The target is 30S ribosomal protein S9 from the Microgenomates group: MPSTSSKTGKIHSFAAGRRKSSVASVRLMPAKEDWIINNKKFTDYFNMPGAKVRYEKPFEVTKTLGKYSVSVRANGGGQTGQLDAVVLGISRALVELKADYKTLLKQEGLLTRDPRTRQRRNVGMAGKSRRKKSSPKR

The starting design is a 70-residue minibinder: DDYYYYYKEYLGYIMHKISSILDKIAEKIIKKLKKIAKKRGLSMKIVERIENRINRKLLKYDMIFIRILQ

Structure prediction before any mutation:
Amino acid sequence: MPSTSSKTGKIHSFAAGRRKSSVASVRLMPAKEDWIINNKKFTDYFNMPGAKVRYEKPFEVTKTLGKYSVSVRANGGGQTGQLDAVVLGISRALVELKADYKTLLKQEGLLTRDPRTRQRRNVGMAGKSRRKKSSPKR
Amino acid sequence: DDYYYYYKEYLGYIMHKISSILDKIAEKIIKKLKKIAKKRGLSMKIVERIENRINRKLLKYDMIFIRILQ
């Protein structure tokens, strides 16, 4: 029913994101505290250009920026991979808070772990196909 | 039926709280270790190694909690 989506959801959420060898656990809570990752501020941890735009994107898409504080643990990979994992974890945590966010986040590609499907689905074929398909036989 | 969803919701809240409490405990432990290392003139690399190990362990527990909730 279209009017039931306004039901009050959870006030806390706990989700994970993965990218390559990077893993992140994300906790969201309705507070106006600093965002923390590995006991550091997000701005200190992800200080590369454009990082803030990326990790705030899920909240911008769902129009919840400023409503939640974020606590993250991340490990593995480089900073770019960890940022990707964190973004995915935030997106999943938002969906856990309110299922209505799923459509919004999915449309922006924020709920997909890895958009490159060839490497994950047909690794054997991709490896063989790299012999250029120009198999000299006929 | 409703008991299944209520149970998972309640469990999720508890695990969220446990993870949050462990984070605060780890923060306090690391603060104390940094203070001790500074007082004794020890390298912060030792504290960083301990901090990284704690973080990896707590992340491992977080992943277990999240798997149980799914």

The site lies mostly on the target's β-strands. Binder helix 2 lays Leu59, Met63, Phe65 and Ile66 across a largely nonpolar patch that includes target Phe14, Ala16 and Val23, and its Asn55 reaches a loop at target Asn38. Helix 1 runs past target His12, Met29 and Arg27. Binder Asp23 forms salt bridges with target Arg27 and Arg73, and binder Asp62 also pairs with Arg73. All structures and effects on binding described here come from computation, not experiment.

Variant Asp23Asn+Leu59His gives a large predicted loss of affinity relative to the starting design. Asn23 lacks the charge that paired with the target arginines, and His59 puts a polar ring where leucine lay against target Val23, Ser25 and residues 73 to 75. Either could be responsible, and the variant cannot be placed reliably on the target. The starting design remains the current lead.

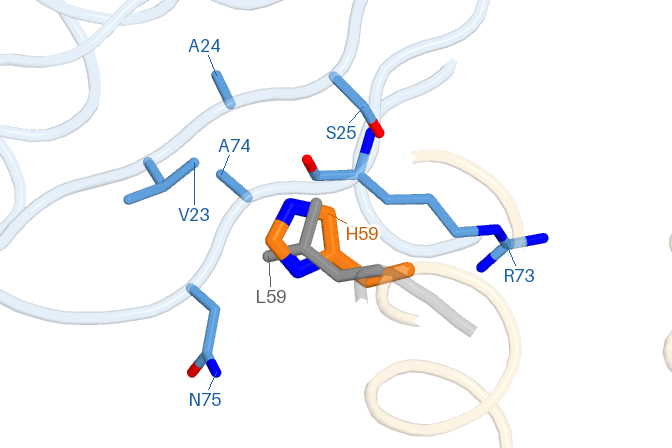
Leu59His beside target Val23, Ser25, Arg73 and Asn75, with the old side chain gray, the new one orange and target residues blue. Only one of the repeated predictions is pictured each time, with dashes for its possible hydrogen bonds; some don't hold up in repeat predictions, and the text doesn't count them.

The Ala26His variant's predicted affinity is higher than that of the current lead. Ala26, on helix 1, has no lasting contact with the target, whereas histidine hydrogen-bonds to target Asn39. The longer polar side chain probably helps by reaching a loop that alanine cannot. His26 is carried forward.

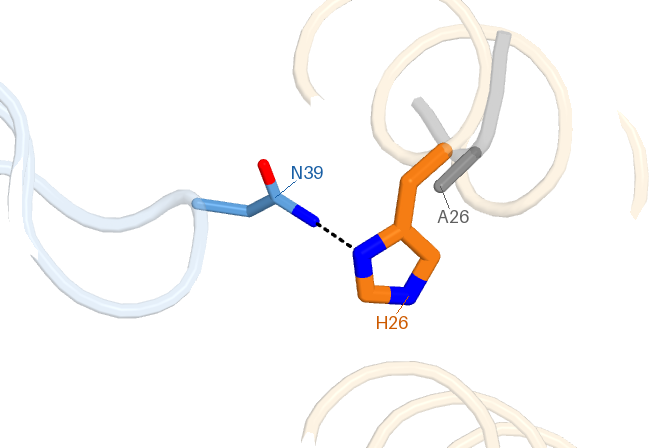
Ala26His with target Asn39.

Asp23Thr+Phe65His is predicted to render the binder much less potent at binding the target. Thr23 trades the salt bridges to target Arg27 and Arg73 for a hydrogen bond to Arg73. On helix 2, His65 still meets target Phe14, but with a more polar ring. Binder Ser19 also stops resting against target Phe14 and Arg27. The cost cannot be divided between the replacements.

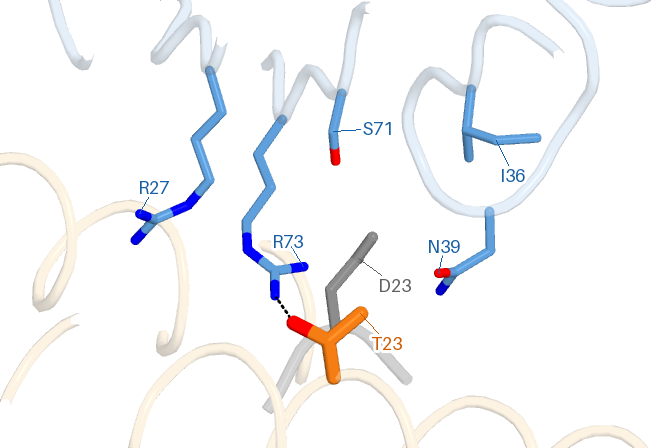
Asp23Thr with target Arg27, Asn39 and Arg73.

Variant Ser19Glu+Asn55Gln brings a steep drop in predicted affinity. Ser19, on helix 1, hydrogen-bonds to target Arg27 and Arg73, and glutamate exchanges that network for a salt bridge to Arg73. Gln55 also bonds to that arginine, giving up asparagine's hydrogen bonds to target Asn38 and the Ala74 backbone. Longer side chains may fit poorly at one or both positions, even when their chemistry looks complementary.

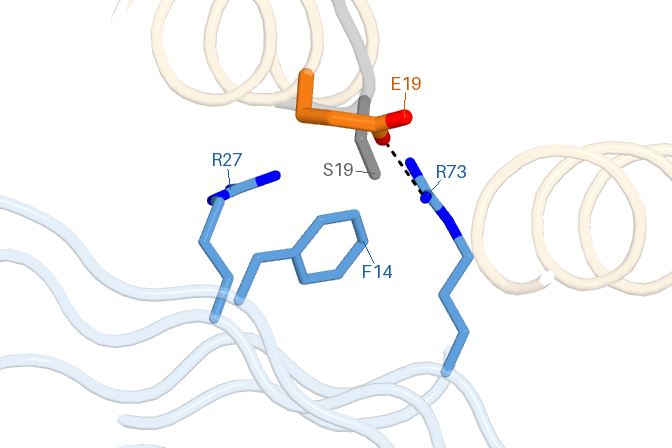
Ser19Glu with target Phe14, Arg27 and Arg73.

The Met15Phe+His16Tyr variant's modelled affinity is about the same as the current lead's. On helix 1, Phe15 settles against target Phe14, which methionine only grazes. Tyr16 keeps contact with target His12 and Arg27, but loses histidine's contacts with target Ser13, Phe14 and Met29 and its hydrogen bond to the Leu28 backbone. A gain and a loss may be cancelling, and the variant is not adopted.

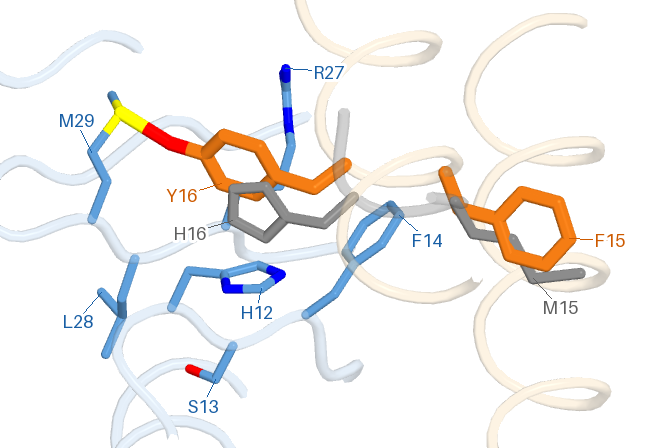
Met15Phe and His16Tyr with target His12, Phe14, Arg27, Leu28 and Met29.

Tyr5Trp+Asp62Asn is expected to leave the binder about as potent as before. Position 5 makes no sustained target contact with either ring. Asn62 loses the salt bridge to target Arg73, but still lies against target Phe14 and hydrogen-bonds to Ser25. Target Arg73 meanwhile bonds to binder His26 and Asn55 in place of Ser19, so the missing charge may be tolerated because the arginine finds other partners. The current lead stands.

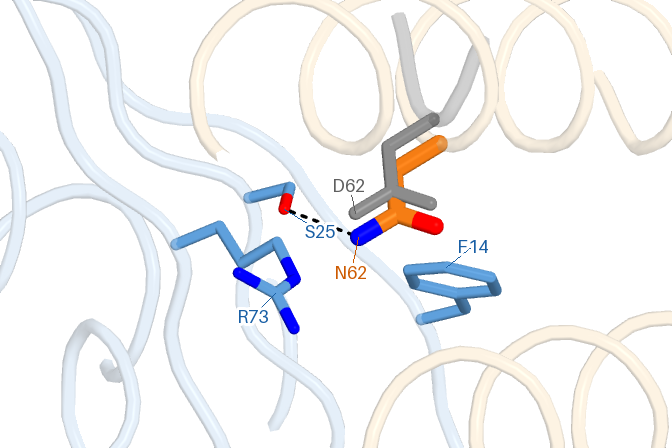
Asp62Asn with target Phe14, Ser25 and Arg73.

Variant Asp23Asn+Asp62Gln leads to a large predicted loss of affinity. The aspartates that paired with the target arginines both become neutral amides, and no dependable bound arrangement emerges. Leaving this basic patch without a countercharge is a plausible cause, though the new contacts cannot be inspected.

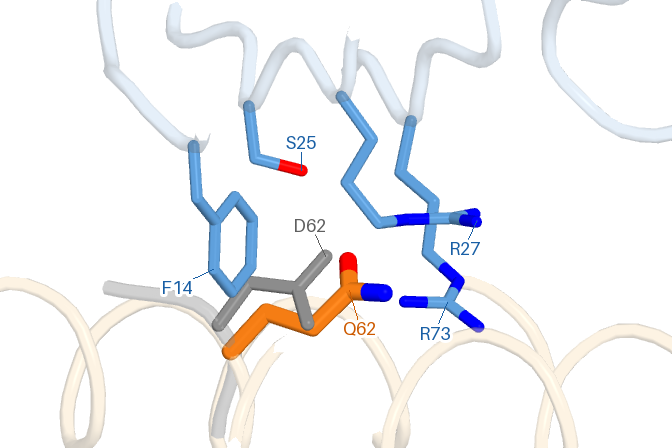
Asp62Gln, laid onto the earlier design's pose, with target Phe14, Ser25, Arg27 and Arg73.

The Asp23Ser variant's computed affinity is far lower than the current lead's. Serine hydrogen-bonds to target Arg73 but cannot reproduce aspartate's salt bridges. The hydrogen bonds from binder Ser20 to target Arg27 and from binder His16 to the target Leu28 backbone also disappear. In this background, Asp23 appears to help hold helix 1 in place.

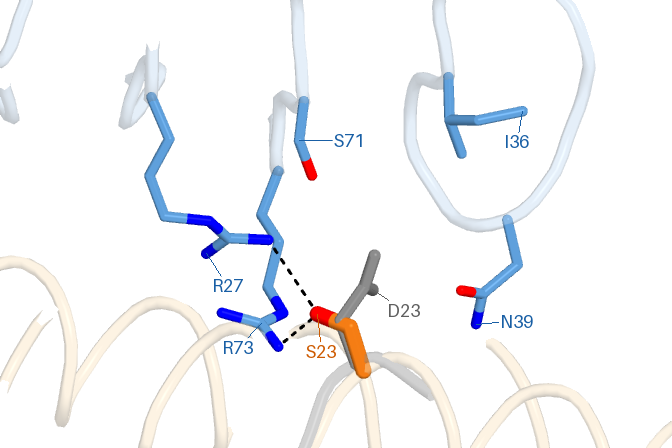
Asp23Ser with target Arg27, Asn39 and Arg73.

Met15Phe+Asp23Ser is predicted to make the binder more potent than the current lead. Ser23 again offers a hydrogen bond to target Arg73 instead of salt bridges, but Phe15 now lies against target Phe14, and binder His16 keeps its backbone bond. This variant differs from the previous one only at position 15, so phenylalanine accounts for the recovery. Its aromatic contact may steady helix 1 enough to make the charge at 23 dispensable. Both replacements enter the current lead.

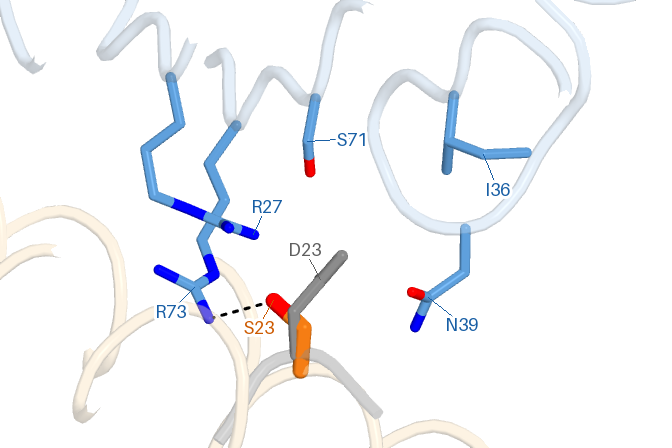
Asp23Ser among target Arg27, Ile36, Asn39, Ser71 and Arg73.

Variant Lys60Arg yields roughly equal predicted affinity. Neither side chain at this helix 2 position engages the target consistently, and the positive charge is conserved, which fits the lack of effect. Lys60 stays.

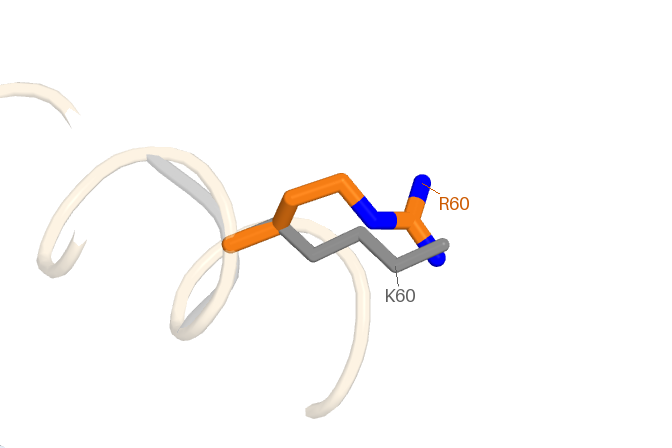
Lys60Arg, with no target residue near enough to draw.

The Glu9Asp+Tyr10Lys variant's predicted affinity is lower than the current lead's. Early in helix 1, Glu9 brushes target Lys7 and Lys10, and the shorter aspartate loses that touch. Position 10 has no stable contact before or after, while binder Tyr13 gains one with target His12. These contacts explain little, although adding positive charge near the target lysines could be unfavorable.

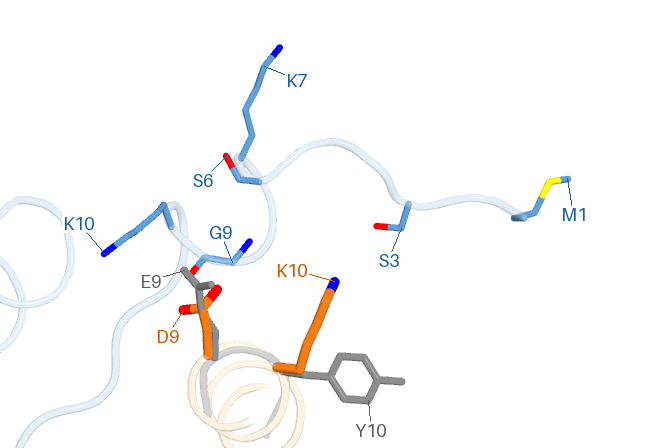
Glu9Asp and Tyr10Lys near the target's N-terminal stretch, including Ser6, Lys7 and Lys10.

Tyr10Trp+Asp62Glu is expected to render the binder less potent. Trp10 stays out of the interface. Glu62 retains the hydrogen bond to target Ser25 and the salt bridge to Arg73, but nearby bonds rearrange: binder Ser19 loses its bond to target Arg27, and binder His16 switches from the target Leu28 backbone to Arg27. Glutamate's extra length may disturb this network, though Trp10 cannot be ruled out.

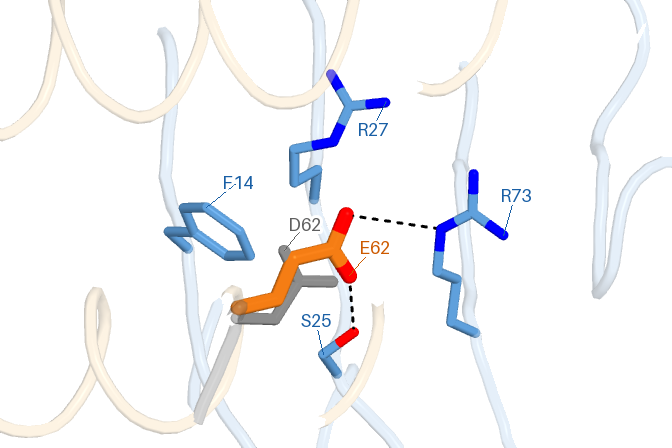
Asp62Glu with target Phe14, Ser25, Arg27 and Arg73.

Variant Asn55Ser+Phe65Leu produces a large fall in predicted affinity. Serine seems too short for asparagine's hydrogen bonds to target Asn38 and the Ala74 backbone, and only skims the surface. Leu65 still touches target Phe14, but binder Phe15 and Ser19 come away from that ring. Either the polar anchor or the aromatic cluster could account for the loss.

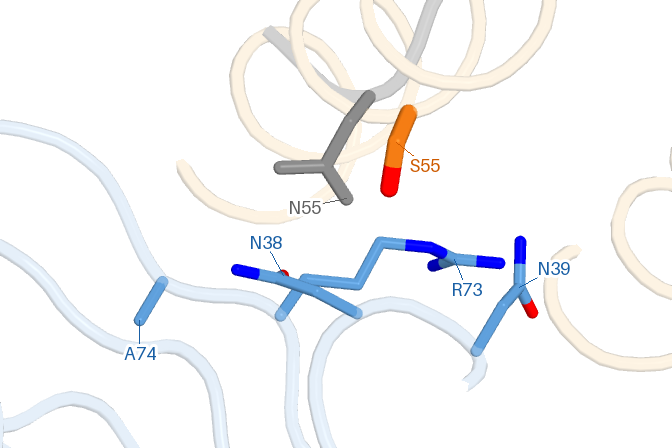
Asn55Ser with target Asn38, Asn39, Arg73 and Ala74.

The Phe15Lys+Phe65Trp variant's modelled affinity is far below the current lead's. Lys15 still lies along target Phe14, but brings a positive charge close to target Arg27. The bulkier Trp65 loses phenylalanine's contact with target Phe14 and finds no steady substitute. Charge repulsion and poorer coverage of the ring are both likely contributors.

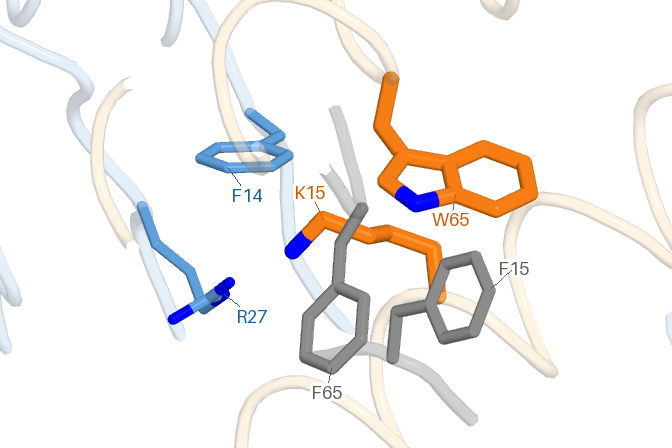
Phe15Lys and Phe65Trp with target Phe14 and Arg27.

Ser19Asp+Phe65Leu is predicted to make the binder much less potent. Asp19 forms salt bridges with target Arg27 and Arg73, but gives up serine's contact with target Phe14. Leu65 keeps touching that ring while binder Phe15 again leaves it, and binder Leu59 parts from target Val23. The new charge pairs apparently do not make up for the lost packing.

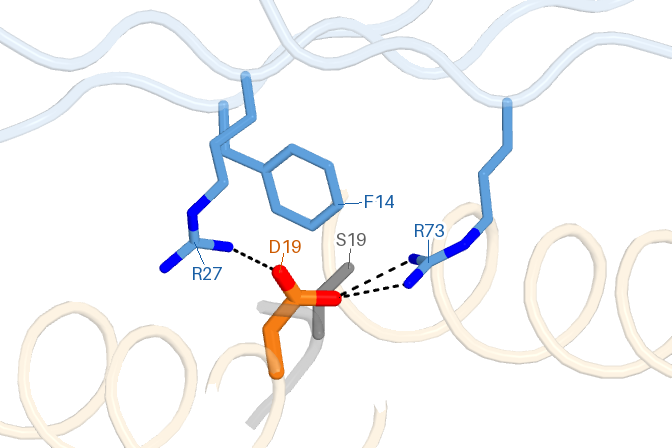
Ser19Asp with target Phe14, Arg27 and Arg73.

Variant Phe15Met+Leu58Ile results in a large predicted loss of affinity. On helix 2, Ile58 rests against target Arg73 as leucine does, while Met15 hardly reaches target Phe14. This restores the Met15 and Ser23 combination that fared badly earlier, and binder His16 again loses its bond to target Leu28. Removing the ring probably explains much of the drop, though isoleucine may add to it.

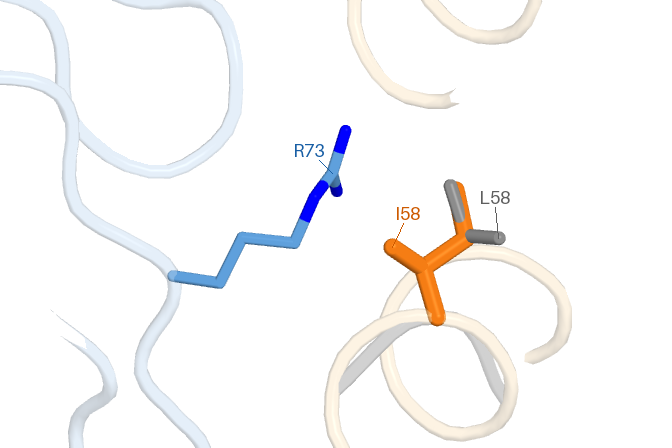
Leu58Ile with target Arg73.

The Glu27Ala+Glu51His variant's predicted affinity is higher than the current lead's. Binder position 27, on helix 1, makes only glancing contact with target Asn39 before and after. On helix 2, Glu51 just grazes the same loop, whereas His51 hydrogen-bonds to the target Asn38 backbone and sits against Asn39. Binder Asn55 also gains packing with target Asn38. The contacts point to His51, but its effect is not separated from that of Ala27. Both are kept.

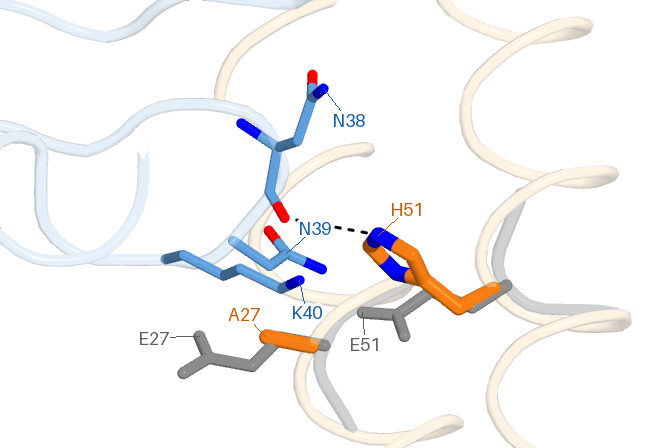
Glu51His and Glu27Ala with target Asn38, Asn39 and Lys40.

The best design overall carries Met15Phe+Asp23Ser+Ala26His+Glu27Ala+Glu51His. It is predicted to bind far better than the starting design, and its interface is modelled with confidence.

Its sequence is: DDYYYYYKEYLGYIFHKISSILSKIHAKIIKKLKKIAKKRGLSMKIVERIHNRINRKLLKYDMIFIRILQ

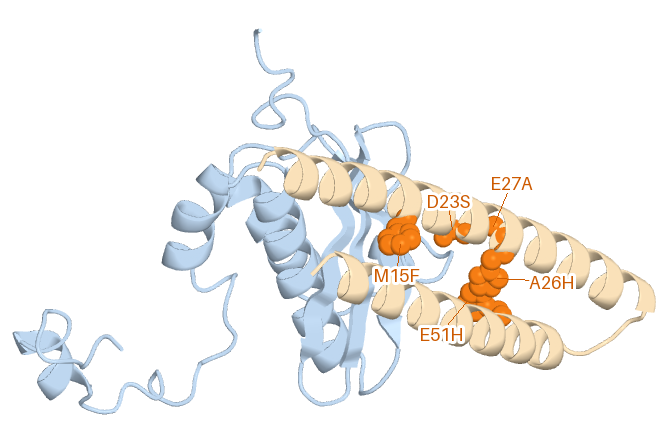
The final complex, with the target pale blue, the binder pale orange and side chains that differ from the start as orange spheres.

The predictions favor a binder that surrounds target Phe14 with phenylalanines at 15 and 65. The evidence is direct for Phe15 alongside Ser23, and weaker for Phe65, which is only ever replaced together with another residue. Binder Leu59, Met63 and Ile66 cover the adjoining strand surface, and His16 reaches the target backbone, though none is tested alone.

Facing target Arg27 and Arg73, the predictions favor short, oxygen-bearing side chains: serine at 19, aspartate or perhaps asparagine at 62, and at 23 either aspartate or, when Phe15 is present, serine. At the target's Asn38 and Asn39 loop, they favor polar groups with the reach to hydrogen-bond, as binder His26, His51 and Asn55 do.

They disfavor removing the charge at 23 without Phe15. Judging from paired replacements, they also disfavor lysine at 15, acids at 19, histidine at 59, a longer side chain at 62 and a change of length at 55. An added salt bridge is no assurance of better predicted binding when the packing and hydrogen bonds around it are lost.